A nanobody against a DUF2442 domain protein from Dyadobacter

The target is a DUF2442 domain-containing protein from the bacterium Dyadobacter, and the sequence below may be a single domain of it. The binder is a nanobody, a single antibody domain that usually meets its target through three loops, CDR1, CDR2 and CDR3. All the structures and outcomes here were computed by a structure prediction model, and none has been confirmed by experiment.

Target sequence: MIDIADDLDRMILDSGLQIRHFGFARDLDLALFILTNKRVITRSLSSFPDLKKAEDYDLDQYRISEMGIHWPELDVDISLRGLLQEEKVLTK

Starting nanobody: DVQLVESGGGLVQPGGSLRLSCAASGRISSTNFMGWFRQAPGKEREFVVAITWSGDTLDAVSLEGRFTISRDNAKNTVYLQINSLRPEDTAVYYCASIGIIRPGETYPPPRKSYWGQGTLVTVSS

In silico complex, binder last:
């Protein structure tokens, strides 16, 4: 049985899908991950405690890689694979 | 100083359609996206769809393509068209303008985000 994570890794690599931008809204407890295919993954900001407690300026200091999104000053790394693994829709 | 006012919510039957409106009372930064969120009873607020200043649409990964956003710049208004309504679409729909800062931007514009008070959509037989 092939692990679903392995299939997601292959799909991400084959399609070139990446996180392009990050947005947040503290009043709504929202974290937004905007992808290169114009799709958006939404999470509660509270599900990332180290992001939730950080200052807005620090949340703006992120870097994008082929593997995900990174806040070096906060020592936070979030993988695109991990975000997609929790979604209900893989192909849309 | 900027207010977002939603309208168009109401009671509809399954399979129906609704068009929600969100009028902005002032200038919105061109680096903001305008969009729609919803919150069903007992659930977390979720992103539905947004439109950038350049006209690109952003769609939620978690939702199917029954939601269409458009913008009328002359009226400073965005619209959400919801088709093939289902009971699970019952929620309060919120209009929002969210500032996005690019990584490594030297002089980002001030981050200003705005929210409406919401409009209730109820889908029931």
């Amino acid at each position: 049985m092939i692990d679903i994570a392995d299939d997601l890794d292959r799909m991400i690599l084959d399609s070139g899908l990446q996180i392009r931008h990050f947005g947040f809204a503290r009043d709504l407890d929202l974290a937004l991950f905007i992808l290169t295919n114009k799709r958006v993954i939404t999470r509660s900001l509270s599900s990332f405690p180290d992001l939730k407690k950080a200052e807005d300026y620090d949340l703006d200091q992120y870097r994008i890689s082929e593997m995900g999104i990174h806040w070096p000053e906060l020592d936070v790394d979030i993988s695109l694979r991990g975000l997609l693994q929790e979604e209900k829709v893989l192909t849309k | 100083d900027v207010q977002l006012v939603e309208s168009g919510g109401g009671l509809v039957q399954p399979g129906g359609s609704l068009r929600l409106s969100c009028a902005a009372s002032g200038r919105i930064s061109s680096t903001n996206f305008m969009g729609w969120f919803r919150q069903a009873p007992g659930k977390e607020r979720e992103f539905v769809v947004a439109i950038t200043w350049s006209g690109d649409t952003l769609d939620a990964v978690s939702l199917e393509g029954r939601f269409t956003i458009s913008r009328d710049n002359a009226k400073n208004t965005v619209y959400l068209q919801i088709n093939s309504l289902r009971p699970e679409d019952t929620a309060v729909y919120y209009c929002a303008s969210i500032g996005i800062i690019r990584p490594g931007e030297t002089y980002p514009p001030p981050r200003k985000s705005y929210w409406g008070q919401g409009t209730l959509v109820t889908v029931s037989s």

Residues are numbered sequentially along each chain, not by an antibody scheme.

The site lies mostly on the target's strands. Its middle is greasy, with Phe24, Leu28, Leu30, Leu32 and Ile34. Along one side runs the strand from Lys38 to Thr42, whose backbone can pair with a binder strand. Charge surrounds this: Arg20, Lys38 and Arg39 are basic, while Asp27, Asp56 and Asp60 are acidic.

The starting nanobody used both features. In and just after CDR2, its Asp59 and Val61 paired backbone to backbone with the target's Lys38 and Val40, and its Leu58 lay against Ile34, Lys38 and Val40. The binder's Asp56 formed a salt bridge with Lys38. From CDR1, Phe33 packed against Leu32; from the framework, Phe37 and Trp115 covered Leu30 and Leu28. In CDR3, Ile101 and Arg111 both engaged the target's Asp60, the latter through a salt bridge.

The first variant put arginine in place of Asp59, in CDR2, and glutamine in place of Ile98, in CDR3. It ranked far worse, so the starting nanobody remained the working design. Asp59 had paired with the backbone of Lys38 and Val40, and Ile98 had only grazed Phe24 and Leu32; the model could not place the variant reliably, so its new contacts are unknown. A likely contributor is repulsion, since Arg59 would bring positive charge beside Lys38 and Arg39.

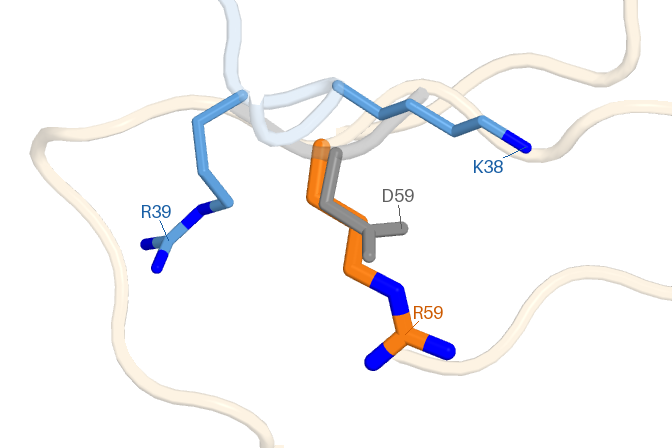
Arginine in place of the binder's Asp59, with the old side chain in gray, the new one in orange and the target's Lys38 and Arg39 in blue. These views use one predicted model apiece and draw its polar contacts as dashes; some don't hold up in repeat predictions, and the text doesn't count them.

Next came threonine in place of Ile98 and valine in place of Ile101, both in CDR3. The pair was predicted to be harmless, with affinity about level, and the working design was kept. Thr98 still grazed Phe24, and Val101 kept both its packing on Asp60 and its backbone hydrogen bond to Tyr62. The neighboring Pro103, Gly104 and Glu105 picked up contacts with the target's Ile64, Tyr62 and Gln61, without any visible benefit. Valine is only slightly smaller than isoleucine, which probably explains why Val101 held its place.

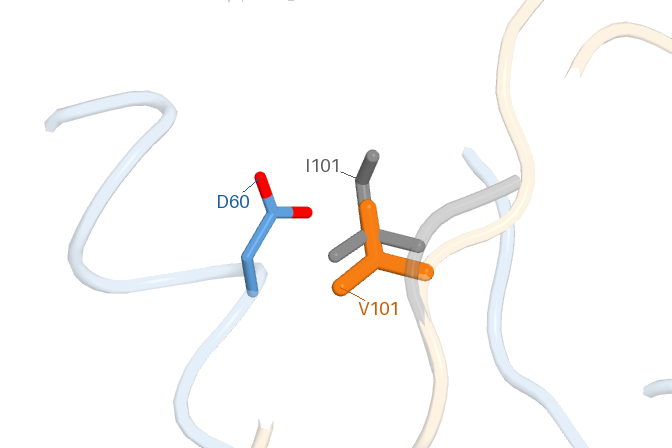
Valine in place of the binder's Ile101, near the target's Asp60.

Another variant carried methionine in place of Phe33, in CDR1, and tryptophan in place of Ile98. Predicted affinity barely moved, and neither swap was adopted. Phe33 had packed on Leu32, whereas Met33 made only a light touch on Ile34. Trp98, for its part, now packed on Leu32. One plausible reading is that the large aromatic ring at 98 made up for the one removed at 33.

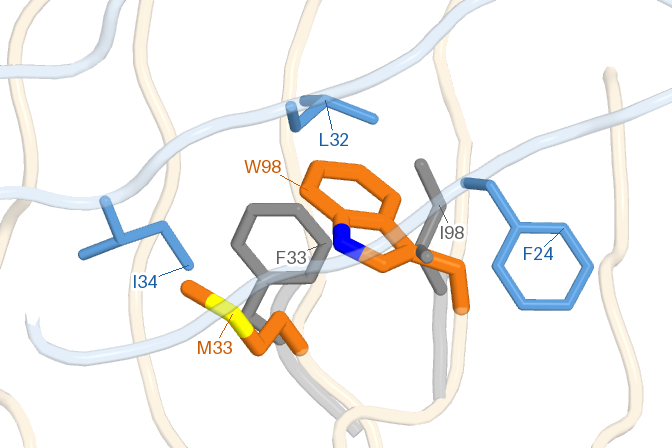
Methionine in place of the binder's Phe33 and tryptophan in place of its Ile98, with the target's Phe24, Leu32 and Ile34.

Two neighbors in CDR2 changed together in the following variant: isoleucine replaced Leu58 and asparagine replaced Asp59. This was a poorer predicted binder, and the working design stood. Leu58 had packed on Ile34, Lys38 and Val40, beside the backbone pairing of Asp59, but no dependable placement emerged for the variant. Isoleucine is as greasy as leucine but differently shaped, so it may have fitted less well; the pair does not show which swap mattered.

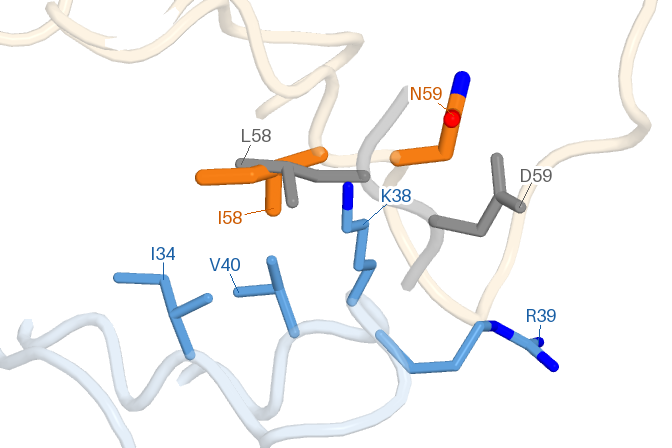
Isoleucine in place of the binder's Leu58 and asparagine in place of its Asp59, with the target's Ile34, Lys38, Arg39 and Val40.

Leucine then replaced both Ile98 and Arg111 in CDR3. The variant was a better predicted binder, and both leucines were carried forward. Leu98 packed on Leu28, a greasy match that may have helped. Leu111 had no lasting contact, so the salt bridge from Arg111 to Asp60 was gone, as was Phe37's packing on Leu30. The whole nanobody also shifted, and Pro103 now packed on Phe24 and Asp60. With so much moving at once, the gain cannot be assigned to either swap.

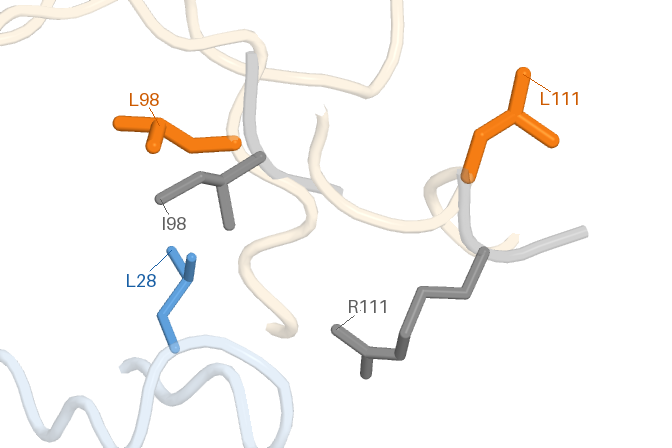
Leucine in place of the binder's Ile98 and Arg111, near the target's Leu28, with the earlier binder laid onto the variant's pose.

In the new working design, glutamine was tried in place of the binder's Asp56 and glutamic acid in place of Leu58. Predicted affinity decreased sharply, and both swaps were dropped. Asp56 had lightly touched Lys38, while Leu58 had packed on Ile34 and Val40; the variant had no trustworthy pose. A charged side chain is a poor match for the greasy surface under position 58, which probably counted against it.

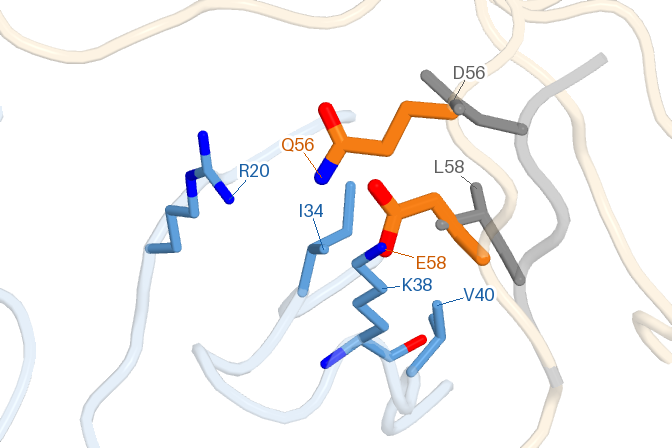
Glutamine in place of the binder's Asp56 and glutamic acid in place of its Leu58, with the target's Arg20, Ile34, Lys38 and Val40.

Arginine in place of Leu58 was tested next, along with valine in place of Pro103 in CDR3. The variant was expected to reduce affinity greatly, and the working design was unchanged. Pro103 had packed on Phe22, Phe24, Asp60 and Tyr62, so both positions were well-buried contact points, and again the model gave no firm placement. Arg58 would set a positive charge on a nonpolar patch beside Lys38, a likely penalty, though the effect of Val103 cannot be separated.

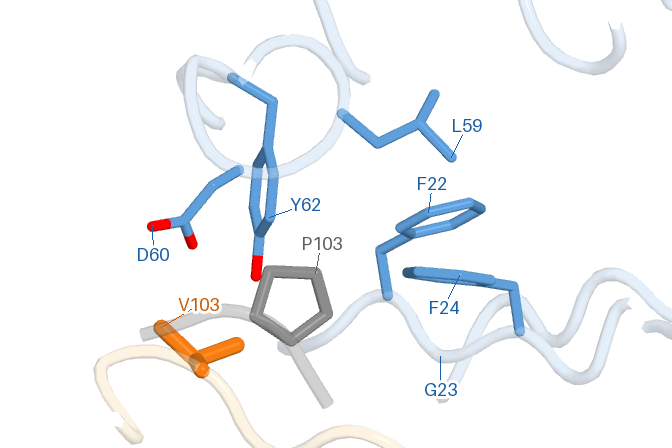
Valine in place of the binder's Pro103, laid onto the earlier design's pose, with the target's Phe22, Gly23, Phe24, Leu59, Asp60 and Tyr62.

Three swaps came together in the next variant: leucine for Thr57 in CDR2, and aspartic acid for Gly99 and arginine for Glu105 in CDR3. It ranked worse, and none was kept. Leu57 grazed Lys38 just as Thr57 had. Asp99 lost the slight contact of Gly99 with Phe24 and Ala25, and Arg105 touched Asp60 only lightly. The pose shifted, restoring Phe37's packing on Leu30 but costing Pro103 its hold on Phe24. That lost nonpolar contact may be part of the reason.

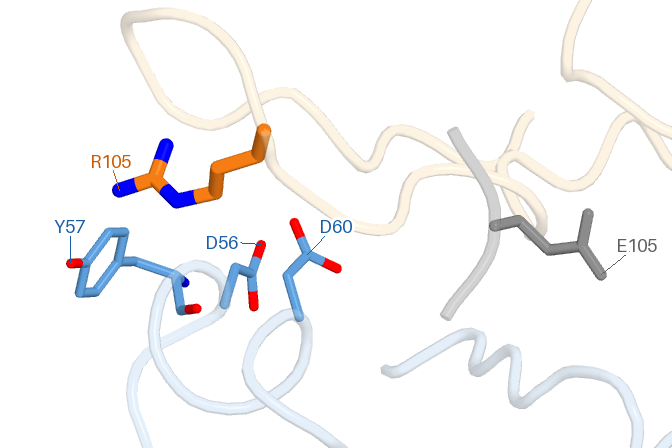
Arginine in place of the binder's Glu105, with the target's Asp56, Tyr57 and Asp60 and the earlier binder laid onto the variant's pose.

Attention returned to CDR2, with glutamic acid in place of the binder's Asp56 and phenylalanine in place of Leu58. The pair was predicted to be helpful, and both joined the working design. Glu56 kept its light touch on Lys38 and added one on Arg20; Phe58 packed on Ile34 and Val40, as Leu58 had. Glutamic acid keeps the negative charge on a longer side chain, which could suit two basic neighbors, but the larger ring at 58 may have contributed as much.

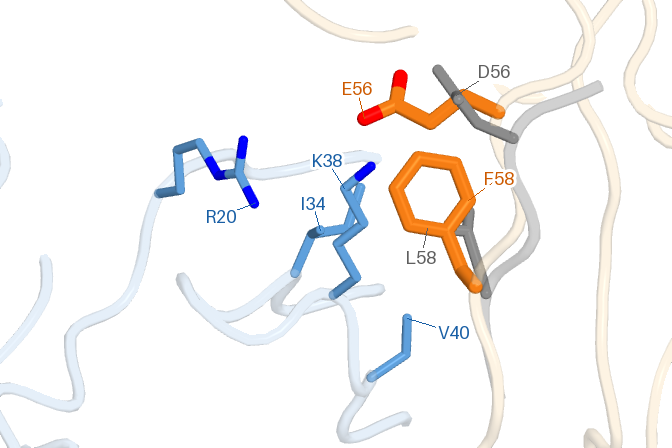
Glutamic acid in place of the binder's Asp56 and phenylalanine in place of its Leu58, with the target's Arg20, Ile34, Lys38 and Val40.

The next variant had threonine in place of Phe33, in CDR1, and arginine in place of Tyr107, in CDR3. It ranked far worse and was set aside. Neither original side chain had a steady contact in the working design; Thr33 made none either, and Arg107 only brushed Asp60. The nanobody shifted, and although some backbone bonds to Lys38 and Arg39 appeared, Ile100 lost Leu32 and Ile101 lost Phe24. Losing that greasy CDR3 packing probably hurt, but the cause of the shift is unclear.

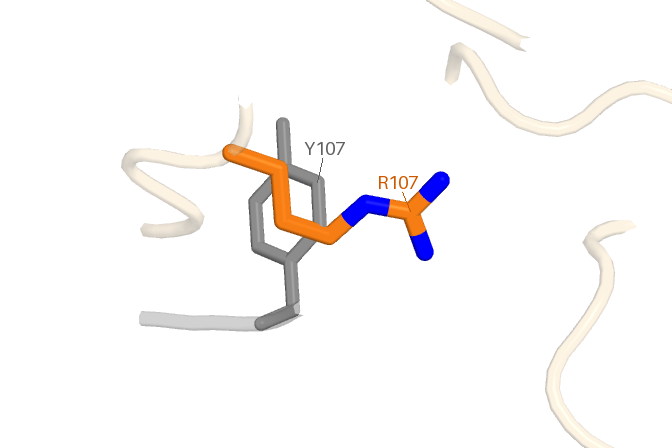
Arginine in place of the binder's Tyr107, with the earlier binder laid onto the variant's pose and no target residue close enough to be drawn.

Methionine was then placed at Glu56 and leucine at Phe58. This variant was expected to reduce affinity, and the working design kept its glutamic acid and phenylalanine. Met56 packed on Lys38 but no longer reached Arg20, and Leu58 covered Ile34, Lys38 and Val40. The contacts were therefore no sparser than before. The missing negative charge opposite Lys38 and Arg20 is a reasonable suspect, though the smaller side chain at 58 could also be to blame.

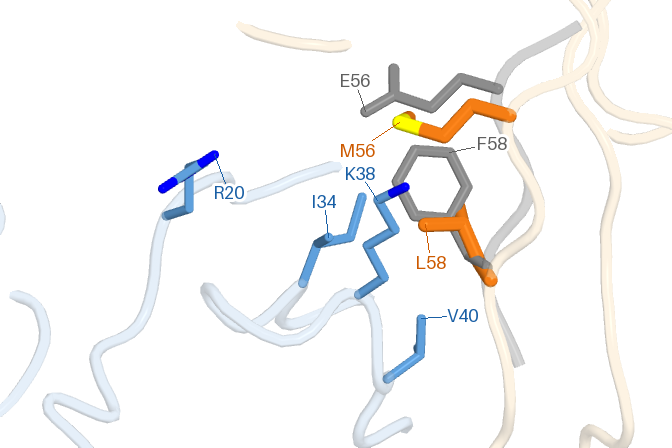
Methionine in place of the binder's Glu56 and leucine in place of its Phe58, with the target's Arg20, Ile34, Lys38 and Val40.

Small side chains followed in CDR2: serine in place of Phe58 and alanine in place of Asp59. Predicted affinity fell steeply, and neither swap was retained. Phe58 had packed on Ile34 and Val40, while Asp59 had held Arg39 by a salt bridge and paired with the backbone of Val40. The variant could not be positioned with any certainty. Serine is too small and polar to replace a phenylalanine on a greasy surface, which likely explains part of the drop.

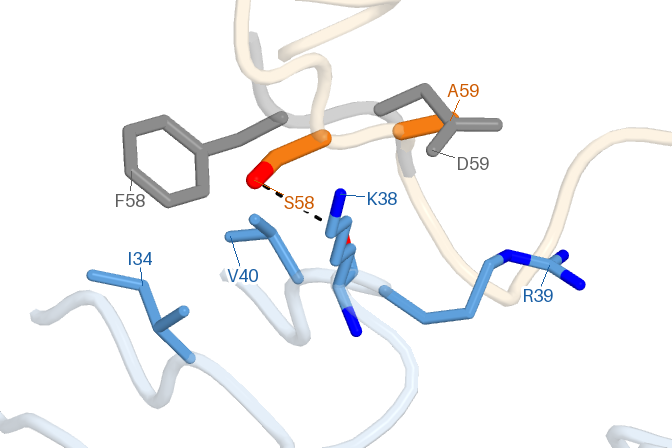
Serine in place of the binder's Phe58 and alanine in place of its Asp59, with the target's Ile34, Lys38, Arg39 and Val40.

In CDR3, phenylalanine replaced Leu98, asparagine replaced Gly99 and leucine replaced Ser113. The trio was predicted to be strongly harmful, leaving the working design as it was. Ser113 had bonded to Asp27 through both backbone and side chain and had packed on Leu28; Leu113 packed on Leu32 instead. Phe98 made only a faint contact with Leu32, and Asn99 none that lasted. The pose shifted too. Leucine cannot form a side-chain hydrogen bond, so the lost link to Asp27 probably mattered.

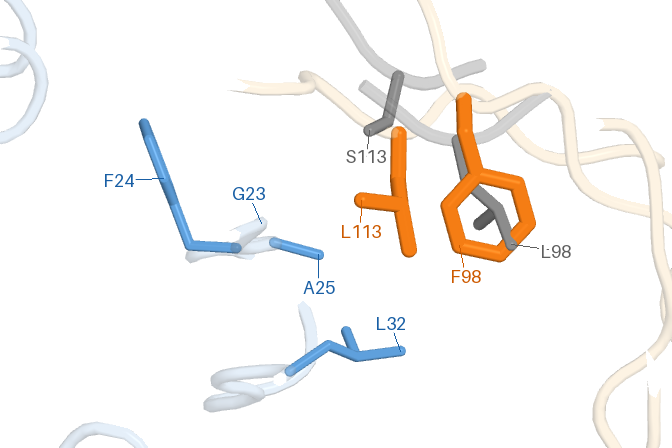
Phenylalanine in place of the binder's Leu98 and leucine in place of its Ser113, with the target's Gly23, Phe24, Ala25 and Leu32 and the earlier binder laid onto the variant's pose.

Another triple variant took tyrosine in place of Phe58, tryptophan in place of Ile101 and leucine in place of Pro103. It was a much poorer predicted binder, and nothing was carried over. Tyr58 kept Ile34 and Val40 and added Lys38, so the contacts show no fault there. Ile101, however, had packed on Phe24 and paired with its backbone, and Trp101 had no steady contact. Leu103 kept Phe22 and Phe24 but exchanged Asp60 and Tyr62 for Leu59. Tryptophan may simply have been too bulky for the place of Ile101.

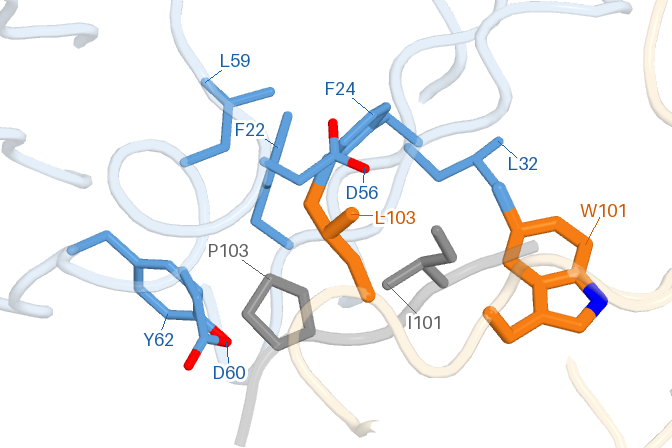
Tryptophan in place of the binder's Ile101 and leucine in place of its Pro103, with the target's Phe22, Phe24, Leu32, Asp56, Leu59, Asp60 and Tyr62.

The same stretch of CDR3 was then given proline in place of Ile101, aspartic acid in place of Pro103 and alanine in place of Lys112. Predicted affinity decreased greatly, and the working design held. Asp103 gained a salt bridge with Arg20 and contacts with His21, but Pro103's packing on Phe22 and Phe24 disappeared. Pro101 bonded to the backbone region of His21 instead of engaging Phe24, and Ala112 lost a slight touch on Asp27. The pose moved as well. One new salt bridge apparently did not repay the lost nonpolar packing.

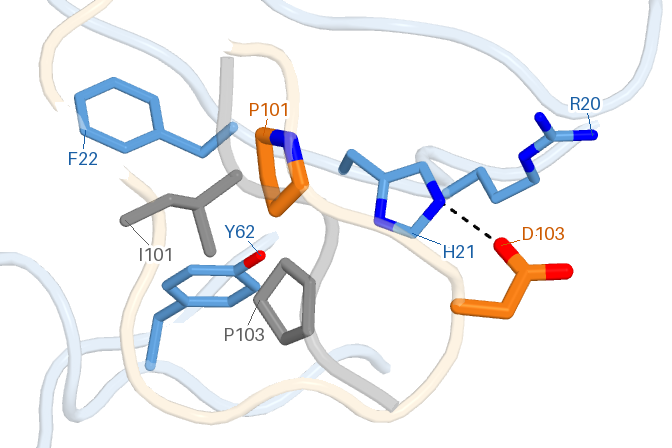
Proline in place of the binder's Ile101 and aspartic acid in place of its Pro103, with the target's Arg20, His21, Phe22 and Tyr62 and the earlier binder laid onto the variant's pose.

Glutamic acid in place of Asp59 was paired with glycine in place of Arg102, in CDR3. The combination ranked far worse and was not adopted. Glu59 kept the salt bridge with Arg39 and the pairing with Val40, and even paired with Lys38. Arg102 had packed on Ile34, while Gly102 only skimmed Phe22 and Tyr62, and Pro103 lost Asp60 and Tyr62. Glycine has no side chain to cover Ile34, so position 102 is the likelier source of the loss, though not a proven one.

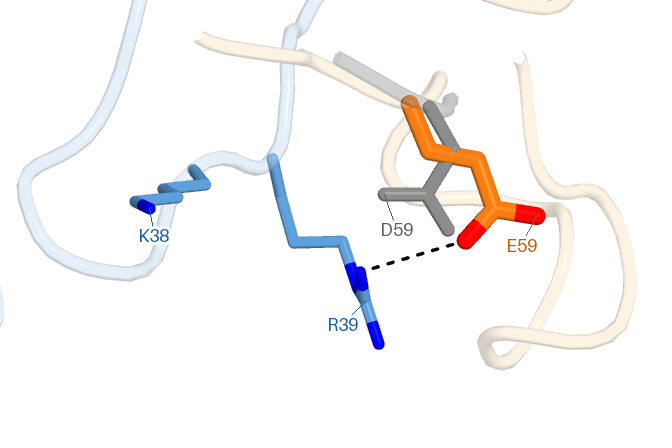
Glutamic acid in place of the binder's Asp59, with the target's Lys38 and Arg39.

Arg102 was changed again, this time to isoleucine, with phenylalanine in place of Leu98. The variant was predicted to be harmful, and both original residues stayed. Phe98 packed on Leu28 more firmly than Leu98 had, and Ile102 packed on His21 rather than Ile34. Elsewhere, Asp59 lost its salt bridge with Arg39, and Ser113 lost its backbone bond to Asp27 and its packing on Leu28. These losses may outweigh the local gains, but the contacts do not show which swap caused them.

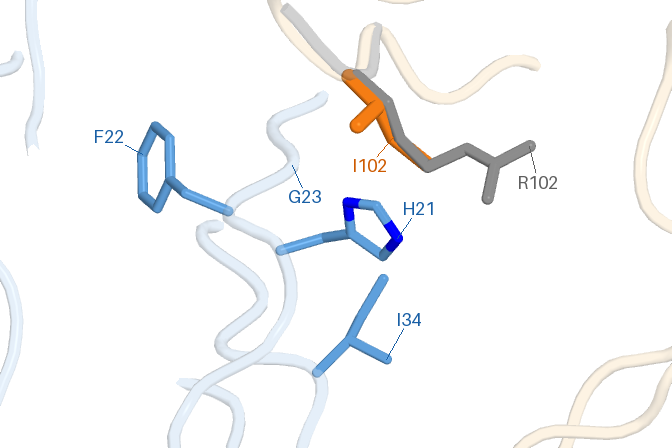
Isoleucine in place of the binder's Arg102, with the target's His21, Phe22, Gly23 and Ile34.

Leucine in place of Asp59 was next combined with arginine in place of Tyr107 and lysine in place of Pro110, the last two in CDR3. This variant was expected to enhance affinity, and all three swaps entered the working design. Leu59 gave up the salt bridge with Arg39 but packed on that residue and paired with the backbone of both Lys38 and Val40. Arg107 formed a salt bridge with Asp60 and packed on Phe24 and the target's Asp56. Lys110 touched nothing steadily. Positive charge facing two acids is a plausible source of the gain, although the three swaps were never separated.

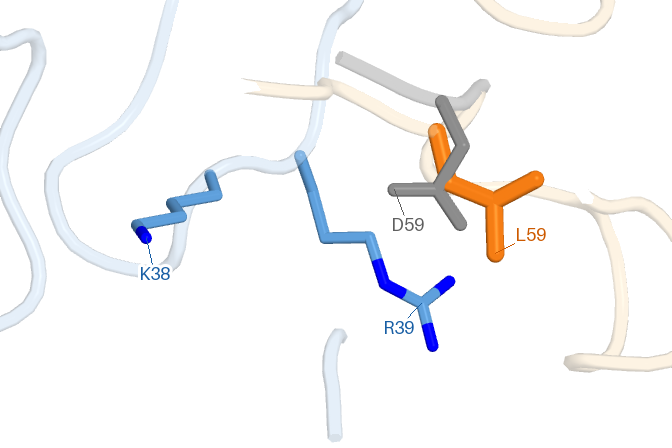
Leucine in place of the binder's Asp59, with the target's Lys38 and Arg39.

The last variant placed aspartic acid at Thr57 and tyrosine at Leu98. It ranked far worse, so the working design went no further. Asp57 did form a salt bridge with Lys38, where Thr57 had only grazed it. Tyr98 touched Leu32 alone, whereas Leu98 had lightly reached Leu28, Leu30 and Leu32. Ile100 also lost Phe24, and Ser113 its backbone bond to Asp27. Tyrosine's polar, bulkier side chain may have disturbed this greasy region.

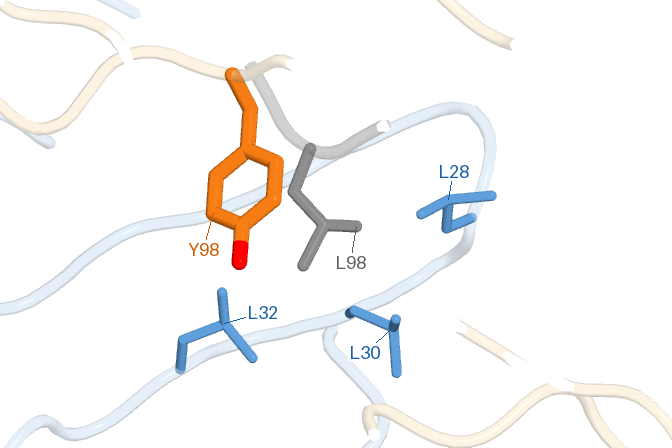
Tyrosine in place of the binder's Leu98, with the target's Leu28, Leu30 and Leu32.

The overall best was therefore the variant with Leu59, Arg107 and Lys110, built on the earlier Leu98, Leu111, Glu56 and Phe58. It ranked far better than the starting nanobody, and its modelled interface is confident.

Final nanobody: DVQLVESGGGLVQPGGSLRLSCAASGRISSTNFMGWFRQAPGKEREFVVAITWSGETFLAVSLEGRFTISRDNAKNTVYLQINSLRPEDTAVYYCASLGIIRPGETRPPKLKSYWGQGTLVTVSS

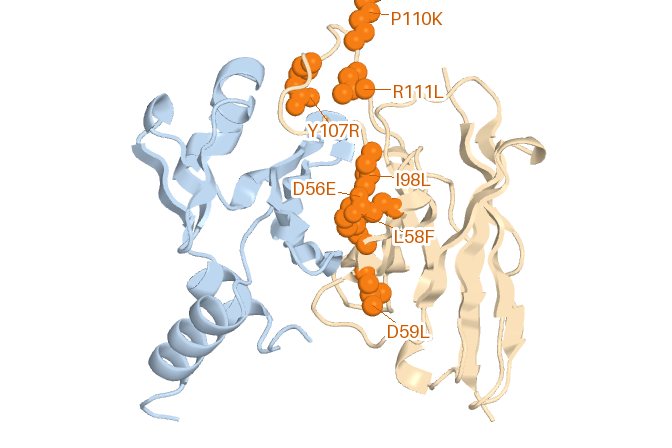
The whole final complex, with the target in pale blue, the binder in pale orange and the side chains that differ from the start as orange spheres.

For this target, the predictions favor a binder that pairs with the strand from Lys38 to Val40 and covers the greasy patch beside it. Binder position 58 is the clearest case. It wants a large nonpolar side chain over Ile34 and Val40, with phenylalanine in the best design; variants with glutamic acid, arginine or serine there all fell far behind. Position 56 favors an acid near Lys38 and Arg20, as variants with glutamine or methionine ranked lower. Position 59 must keep its backbone pairing. Leucine was the only replacement there in a variant that gained, but it arrived with two other swaps.

In CDR3, leucine at 98 is the safest choice, since no later aromatic replacement came with a gain. Ile101, Pro103 and Arg102 are best left alone, apart from a harmless valine at 101, and so is Ser113, which holds Asp27. Arginine at 107 looks useful for its salt bridge with Asp60, yet it also appeared in a variant that failed, so it seems to depend on the pose. The broader caution is that a new salt bridge did not rescue variants that lost nonpolar packing. Most swaps were tested in combination, so single changes at 59, 98, 107 and 111 would be the most informative to examine next.